Student: The target is a DUF4406 domain-containing protein from Shewanella, with this sequence: MITTYIAGPISGNVEANKQAFFKAAEQLAETGRVVLHSAGLPFGLTEPQYMDICYAMIRACNEIVMLPGWRRSAGATAEYYYAKKIGIKIVFVPTGIDIERGMSLVS

The starting binder is a nanobody: EVQLVESGGGLVQPGGSLRLSCAASGFTFSLYFMSWVRQAPGKGLEWVATIADDSSFADYVDSVQGRFTISRDNAKKSLYLQMNSLRAEDTAVYYCARDVPSDDPDGLGIDKRGQGTLVTVSS

Co-folded model of the target and the binder:
């Protein structure tokens, strides 16, 4: 069973960024993966609270997928290094192509 | 003191190739993602490519995908950009840059860059 956490930016263009999470989650679920991500978490938590929840989700997964733009999100960057340290498989979506095509390259 | 020194630029015909090099010093090179950025005449800085600290990941701006290859040698503290199938629009000053995390979705995410090396693609 592959359990996948999706990391990427949310701030900035919030609606477009959340749609990238939802599209990626849908495509990953079609491959039989169980998918976790933070795009649906309630508004109004503190950064420590968000990071605590997100790290717990990462620990529950055996794979992390890094969406385009993750290097310009401090939260996603922290999640990358956390996943790397605890030995979770890391998969990158190329920045130069649209999300649907980029996700089709994740096998 | 952090230093990044680019080399390998020059004049080349369309369709030609160049290999850029960057020598890094003054920091632990193997702990940083590294990038190439470029500035065409009269334009702002454009991100070109980024490579992970351990080379496990590389990414490129769409216009150079399939033509440029970023690489690094952590033992030599060196960053490279192999540029093939060069086009006139690739003419720019190319900068080696140290990539750092940022919360600016529109920023380039670099905290240091070198002086640059000029690449001219012209008949």
């Amino acid at each position: 069973m592959i359990t996948t956490y999706i990391a990427g930016p949310i701030s900035g263009n919030v609606e477009a960024n959340k749609q990238a999470f939802f599209k990626a989650a849908e495509q990953l679920a079609e491959t039989g993966r169980v998918v976790l991500h933070s795009a649906g978490l309630p508004f109004g938590l503190t950064e420590p609270q968000y990071m605590d929840i997100c790290y717990a989700m990462i620990r529950a997964c055996n794979e992390i997928v890094m969406l385009p733009g993750w290097r310009r999100s401090a939260g996603a960057t922290a999640e990358y290094y956390y996943a790397k340290k605890i030995g979770i498989k890391i998969v990158f979506v190329p920045t130069g192509i649209d999300i649907e095509r980029g996700m089709s390259l994740v096998s | 003191e952090v230093q990044l020194v680019e080399s390998g630029g020059g004049l080349v015909q369309p369709g030609g190739s160049l290999r850029l090099s960057c020598a890094a010093s003054g920091f632990t090179f193997s702990l940083y993602f590294m990038s190439w950025v470029r500035q065409a005449p009269g334009k702002g800085l454009e991100w070109v490519a980024t490579i992970a600290d351990d080379s496990s990941f590389a990414d490129y701006v769409d216009s150079v995908q399939g033509r440029f290859t970023i690489s690094r040698d952590n033992a030599k503290k060196s960053l490279y950009l192999q540029m093939n199938s060069l086009r006139a629009e690739d003419t720019a000053v190319y900068y080696c840059a140290r990539d750092v995390p940022s919360d600016d979705p529109d920023g380039l995410g670099i905290d240091k860059r070198g002086q640059g090396t000029l690449v001219t693609v012209s008949s």

Where do they meet?

Tutor: Mainly at the target's loop from W70 to S73, the helical residues A74, T77, Y80 and K84, and the stretch from F92 to T95. The site combines aromatic surfaces with the positive charges of R71, R72 and K84. Numbering is sequential along each chain and follows no antibody scheme. Every structure and effect on binding discussed here is computed rather than measured.

Student: Each step alters the best design so far and is compared with it. What does G109Y do, in the binder's CDR3?

Tutor: It is predicted to destabilize the complex. G109 only grazes the target's R72, and with tyrosine there is no reliable pose to interpret. The loop may need glycine's small size or flexibility, and G109 stays.

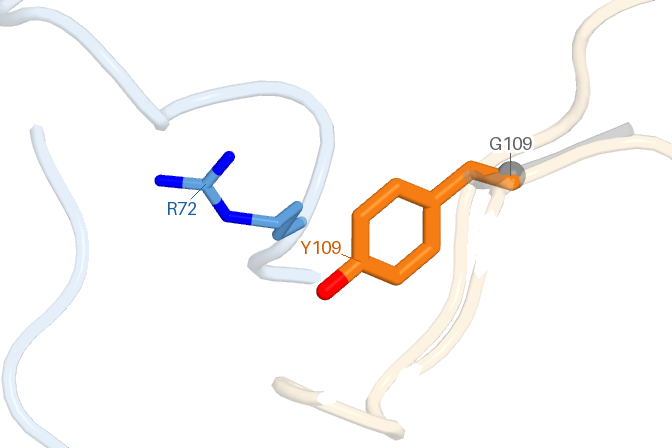
G109Y near the target's R72, with the old side chain in gray, the new one in orange and target residues in blue. In every panel, a dashed line is a polar contact in that particular model; the text counts only contacts that most of the models share.

Student: And D103H, in the same loop?

Tutor: That variant is predicted to bind far more weakly. D103 rests against the target's A74 and hydrogen-bonds to its backbone, while the histidine variant's placement is uncertain. A small carboxylate suits the exposed backbone at the start of a helix, a role that a bulkier, mostly neutral ring probably fills poorly.

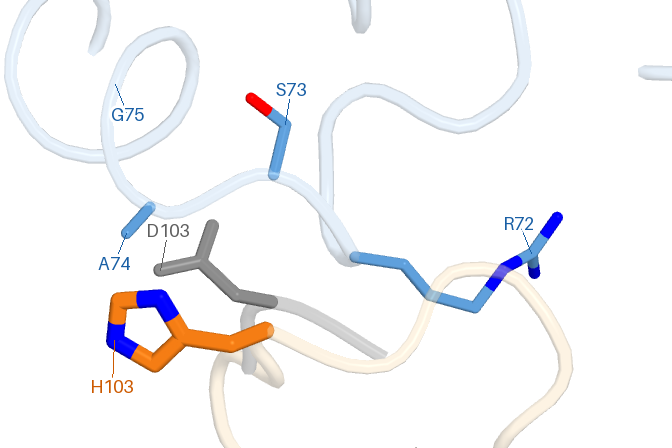
D103H with the target's R72, S73, A74 and G75.

Student: What about F57Y, in CDR2?

Tutor: Predicted binding is about the same, so F57 stays. Phenylalanine lies against the target's F92. Tyrosine keeps that contact and also reaches the target's W70, but the binder's framework residue W47 loses touch with the target's T95. Either aromatic ring seems adequate.

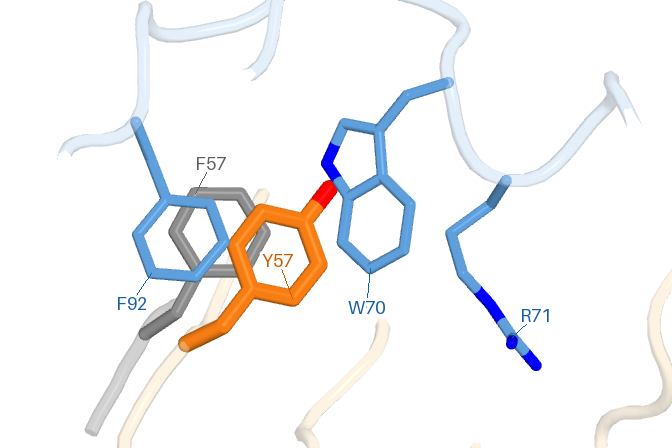
F57Y with the target's W70, R71 and F92.

Student: How does D59L, also in CDR2, fare?

Tutor: It is predicted to destabilize the complex severely. D59 sits against the target's P94 and T95, hydrogen-bonding to both the side chain and backbone of T95. The leucine variant cannot be placed with confidence. Its side chain cannot form those bonds, which probably explains the loss.

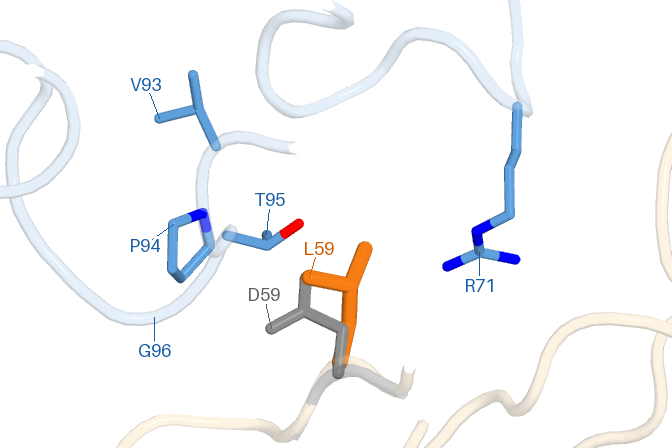
D59L laid onto the earlier design's pose, with the target's R71 and V93 through G96.

Student: What happens with D99E, in CDR3?

Tutor: The nanobody is predicted to bind more tightly, and this becomes the best design so far. D99 forms salt bridges with the target's R71 and R72. Glutamate keeps them and also packs against R71, so its extra methylene may give a closer fit with the same charge. Elsewhere, the binder's S102 gains contact with R72, while its D62 parts from the target's G96.

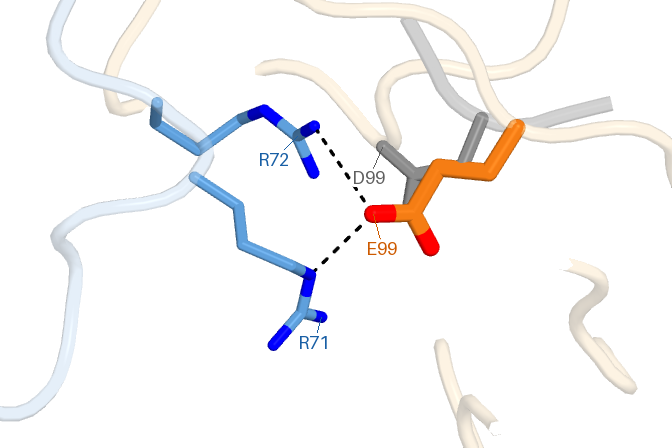
D99E with the target's R71 and R72.

Student: With E99 in place, what does the neighboring change V100Q do?

Tutor: It is predicted to destabilize the complex greatly. V100 hydrogen-bonds to the target's R72 through its backbone, whereas glutamine makes no lasting contact. The binder's G107 gains a backbone bond to R72, but E99 loses its salt bridge to R72 and its packing on R71, and S102 loses its R72 contact too. Valine may matter because it holds CDR3 in shape.

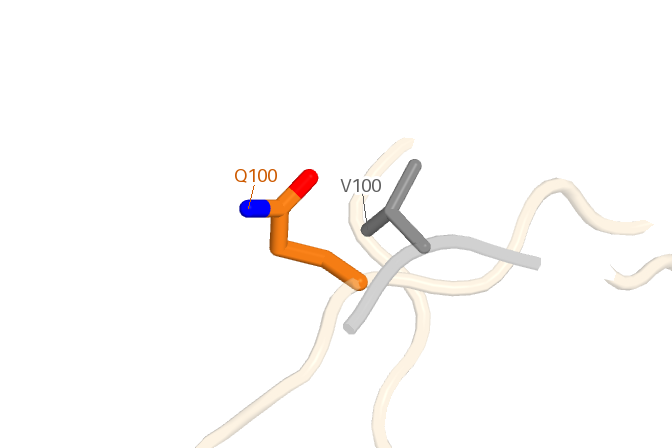
V100Q, with no target residue near enough to be drawn.

Student: And D104W, further along CDR3?

Tutor: This variant is predicted to bind much more weakly. D104 only brushes the target's R72, and the tryptophan variant has no trustworthy pose, so the contacts don't explain the size of the effect. Added bulk or the loss of negative charge near an arginine could be responsible.

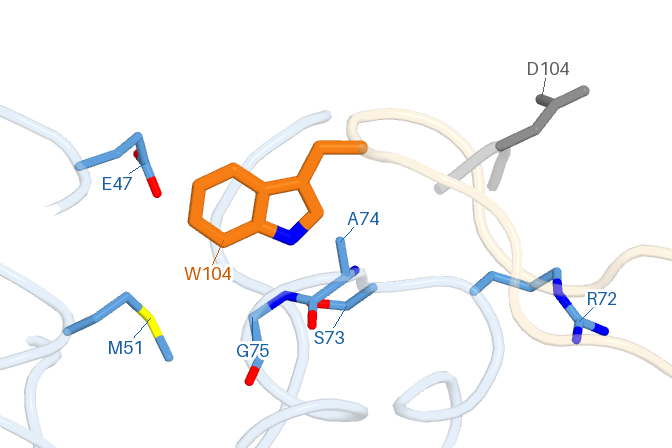
D104W laid onto the earlier design's pose, with the target's E47, M51 and R72 through G75.

Student: What comes of S102G, in that same loop?

Tutor: It is predicted to stabilize the complex, and it is carried forward with E99. Serine touches the target's R72 and makes a backbone-to-backbone hydrogen bond with S73. Glycine gives up the R72 contact but bonds to the backbones of both S73 and A74. The binder's D104 also gains a backbone bond and a salt bridge with R72, while its L108 loses a backbone bond to that arginine. Glycine probably lets the two main chains fit together more closely.

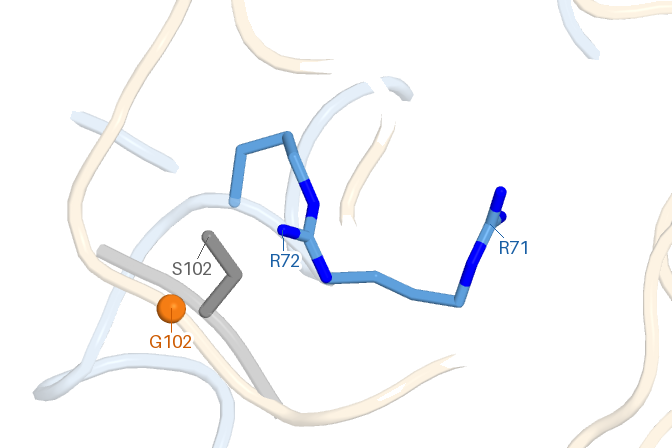
S102G with the target's R71 and R72.

Student: What about G102Y at that position?

Tutor: With tyrosine, the binder is predicted to bind far more weakly, so G102 stays. No dependable pose shows what becomes of glycine's bonds to the target's S73 and A74. Still, the order of glycine, then serine, then tyrosine suggests there is little room for a side chain.

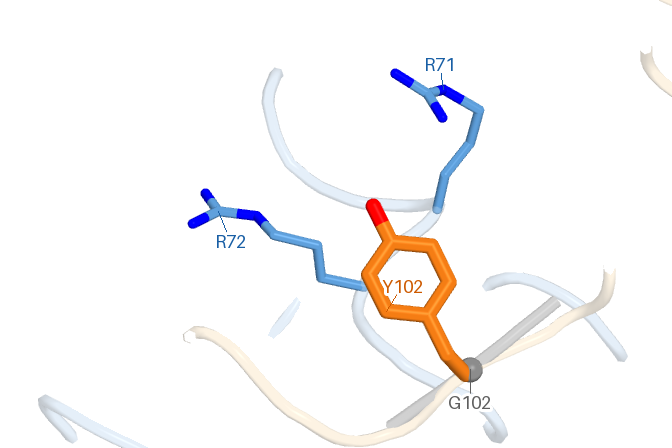
G102Y with the target's R71 and R72.

Student: Back in CDR2, how does A52L do?

Tutor: The variant is predicted to bind more tightly, so L52 joins E99 and G102. Alanine has no consistent contact with the target, while leucine reaches W70 and F92, plausibly filling a hydrophobic gap beside those rings. Other binder residues adjust: W47 meets the target's T95, F57 meets P94, and G102 bonds to the backbone of R71. Meanwhile F33 loses contact with the target's Y80, and D104 loses its salt bridge to R72.

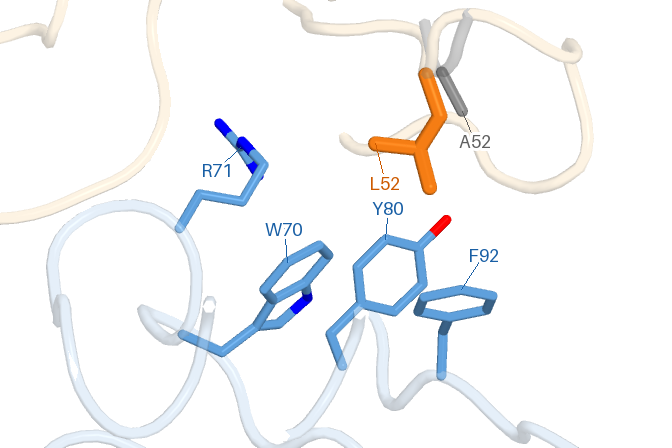
A52L with the target's W70, R71, Y80 and F92.

Student: What is the effect of F33Q, in CDR1?

Tutor: The change is predicted to destabilize the complex sharply. F33 lies against the target's W70 and R71. Glutamine trades that packing for a hydrogen bond to the target's Y81, and the binder's G102 loses its bond to R71. The new polar contact apparently cannot replace a broad aromatic face.

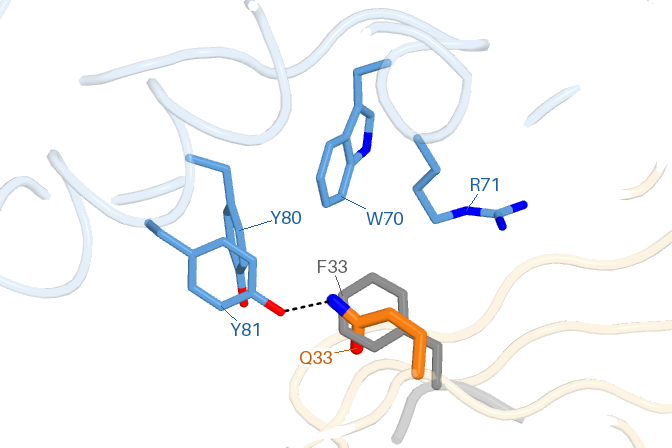
F33Q with the target's W70, R71, Y80 and Y81.

Student: And L52E, in CDR2?

Tutor: That design is predicted to bind much more weakly. Leucine nestles against the target's W70 and F92, whereas the glutamate variant's pose is unresolved. Burying a charge beside those rings would probably be costly, which fits with leucine also outdoing the smaller alanine.

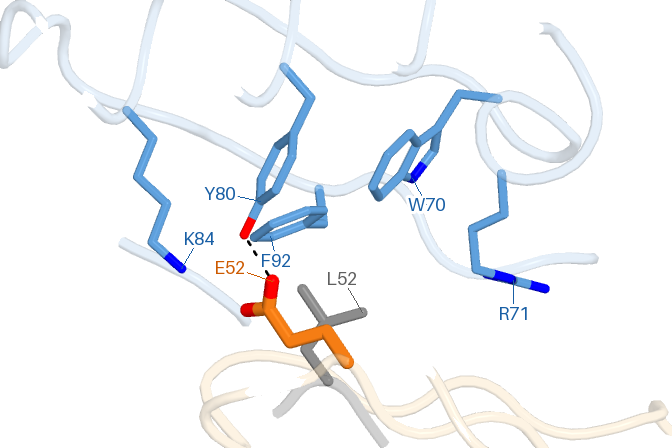
L52E with the target's W70, R71, Y80, K84 and F92.

Student: How does G109Q, in CDR3, turn out?

Tutor: It is predicted to destabilize the complex. Where glycine hardly meets the target's R72, glutamine packs against it and hydrogen-bonds to the backbone of R71. The binder's F33 and L52 also gain contact with the target's Y80, and F33 with Y81. However, E99 loses its salt bridge to R72, V100 its backbone bond to R72, and W47 its contact with T95. Since tyrosine also fares worse, a side chain here may disturb the loop, costing more than its new contacts repay.

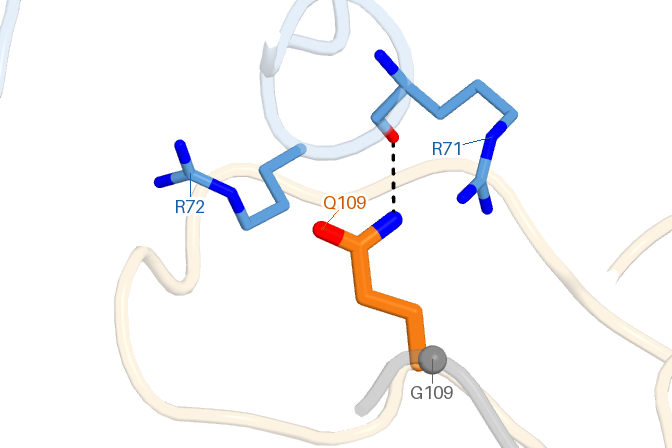
G109Q with the target's R71 and R72.

Student: What does E99K do?

Tutor: The lysine variant is predicted to bind far more weakly. E99 forms salt bridges with the target's R71 and R72, and lysine reverses its charge. No reliable pose emerges, but repulsion is a likely cause, given that both aspartate and glutamate pair with those arginines.

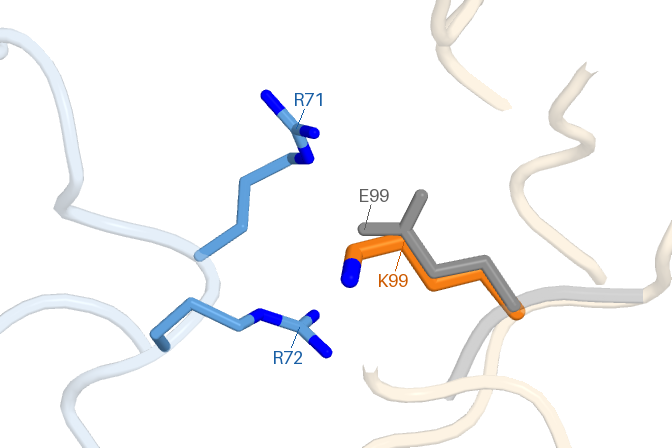
E99K laid onto the earlier design's pose, with the target's R71 and R72.

Student: And D53T, in CDR2?

Tutor: The predicted stability of the complex is essentially unchanged, so the change is not kept. D53 forms a salt bridge with the target's K84, which threonine scarcely reaches. The binder's L52 gains contact with the target's Y80, while G102 and L108 lose their backbone bonds to R71 and R72, respectively. This salt bridge seems dispensable, perhaps because the binder's D54 also pairs with K84.

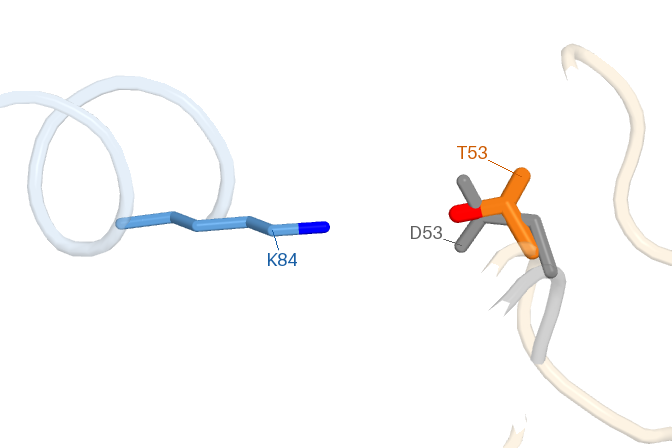
D53T with the target's K84.

Student: What about D53E instead?

Tutor: This step is predicted to stabilize the complex, and E53 is kept. Glutamate preserves the salt bridge to the target's K84, and also packs against Y80 and hydrogen-bonds to it. The binder's F33 gains contact with Y80 and Y81. The shifts at L52, G102 and L108 match those with threonine, so the advantage probably comes from glutamate's longer reach and the added packing of F33.

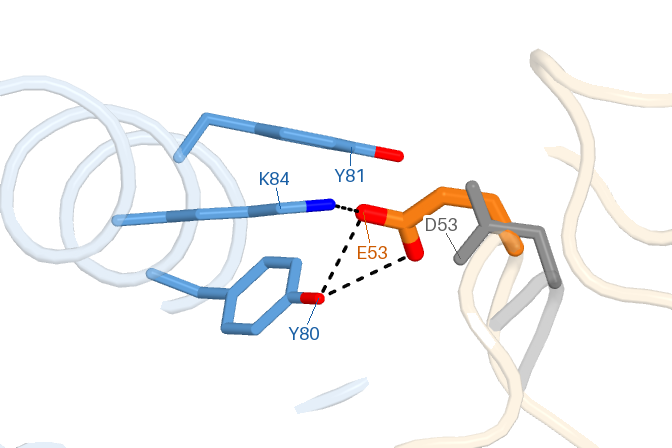
D53E with the target's Y80, Y81 and K84.

Student: Which design ranks best overall?

Tutor: The one carrying A52L+D53E+D99E+S102G, which is predicted to bind far more tightly than the start and has a confidently modelled interface. Its sequence is: EVQLVESGGGLVQPGGSLRLSCAASGFTFSLYFMSWVRQAPGKGLEWVATILEDSSFADYVDSVQGRFTISRDNAKKSLYLQMNSLRAEDTAVYYCAREVPGDDPDGLGIDKRGQGTLVTVSS

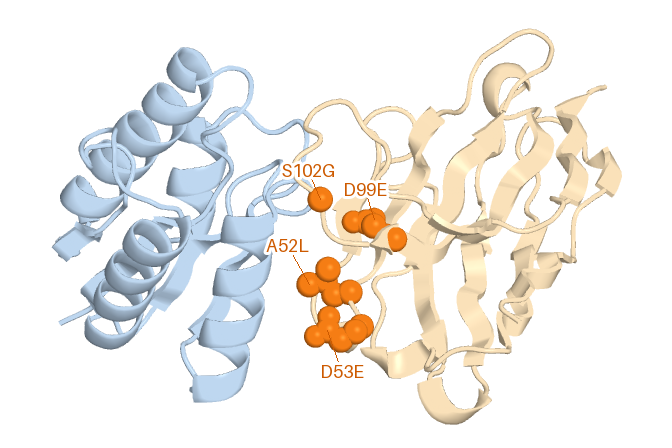
The whole final complex, with the target in pale blue, the binder in pale orange and the side chains that differ from the start as orange spheres.

Student: So what does this target want from a binder?

Tutor: The predictions favor acidic side chains facing its positive charges: E99 at the target's R71 and R72, D104 at R72, and E53 and D54 at K84. At binder positions 53 and 99, glutamate does better than the shorter aspartate. They also favor keeping D59 and D103 to hydrogen-bond with the target's T95 and A74.

Against the target's aromatic patch of W70, Y80, Y81 and F92, they favor hydrophobic binder residues: phenylalanine at 33, leucine at 52, and phenylalanine or tyrosine at 57. In CDR3, they favor valine at 100 and glycine at 102 and 109, probably so that the loop's backbone can lie along the target's R72 to A74.

They argue against a positive charge at 99, polar replacements at 33, 52 or 100, a hydrophobic one at 59, and added bulk at 102, 103, 104 or 109.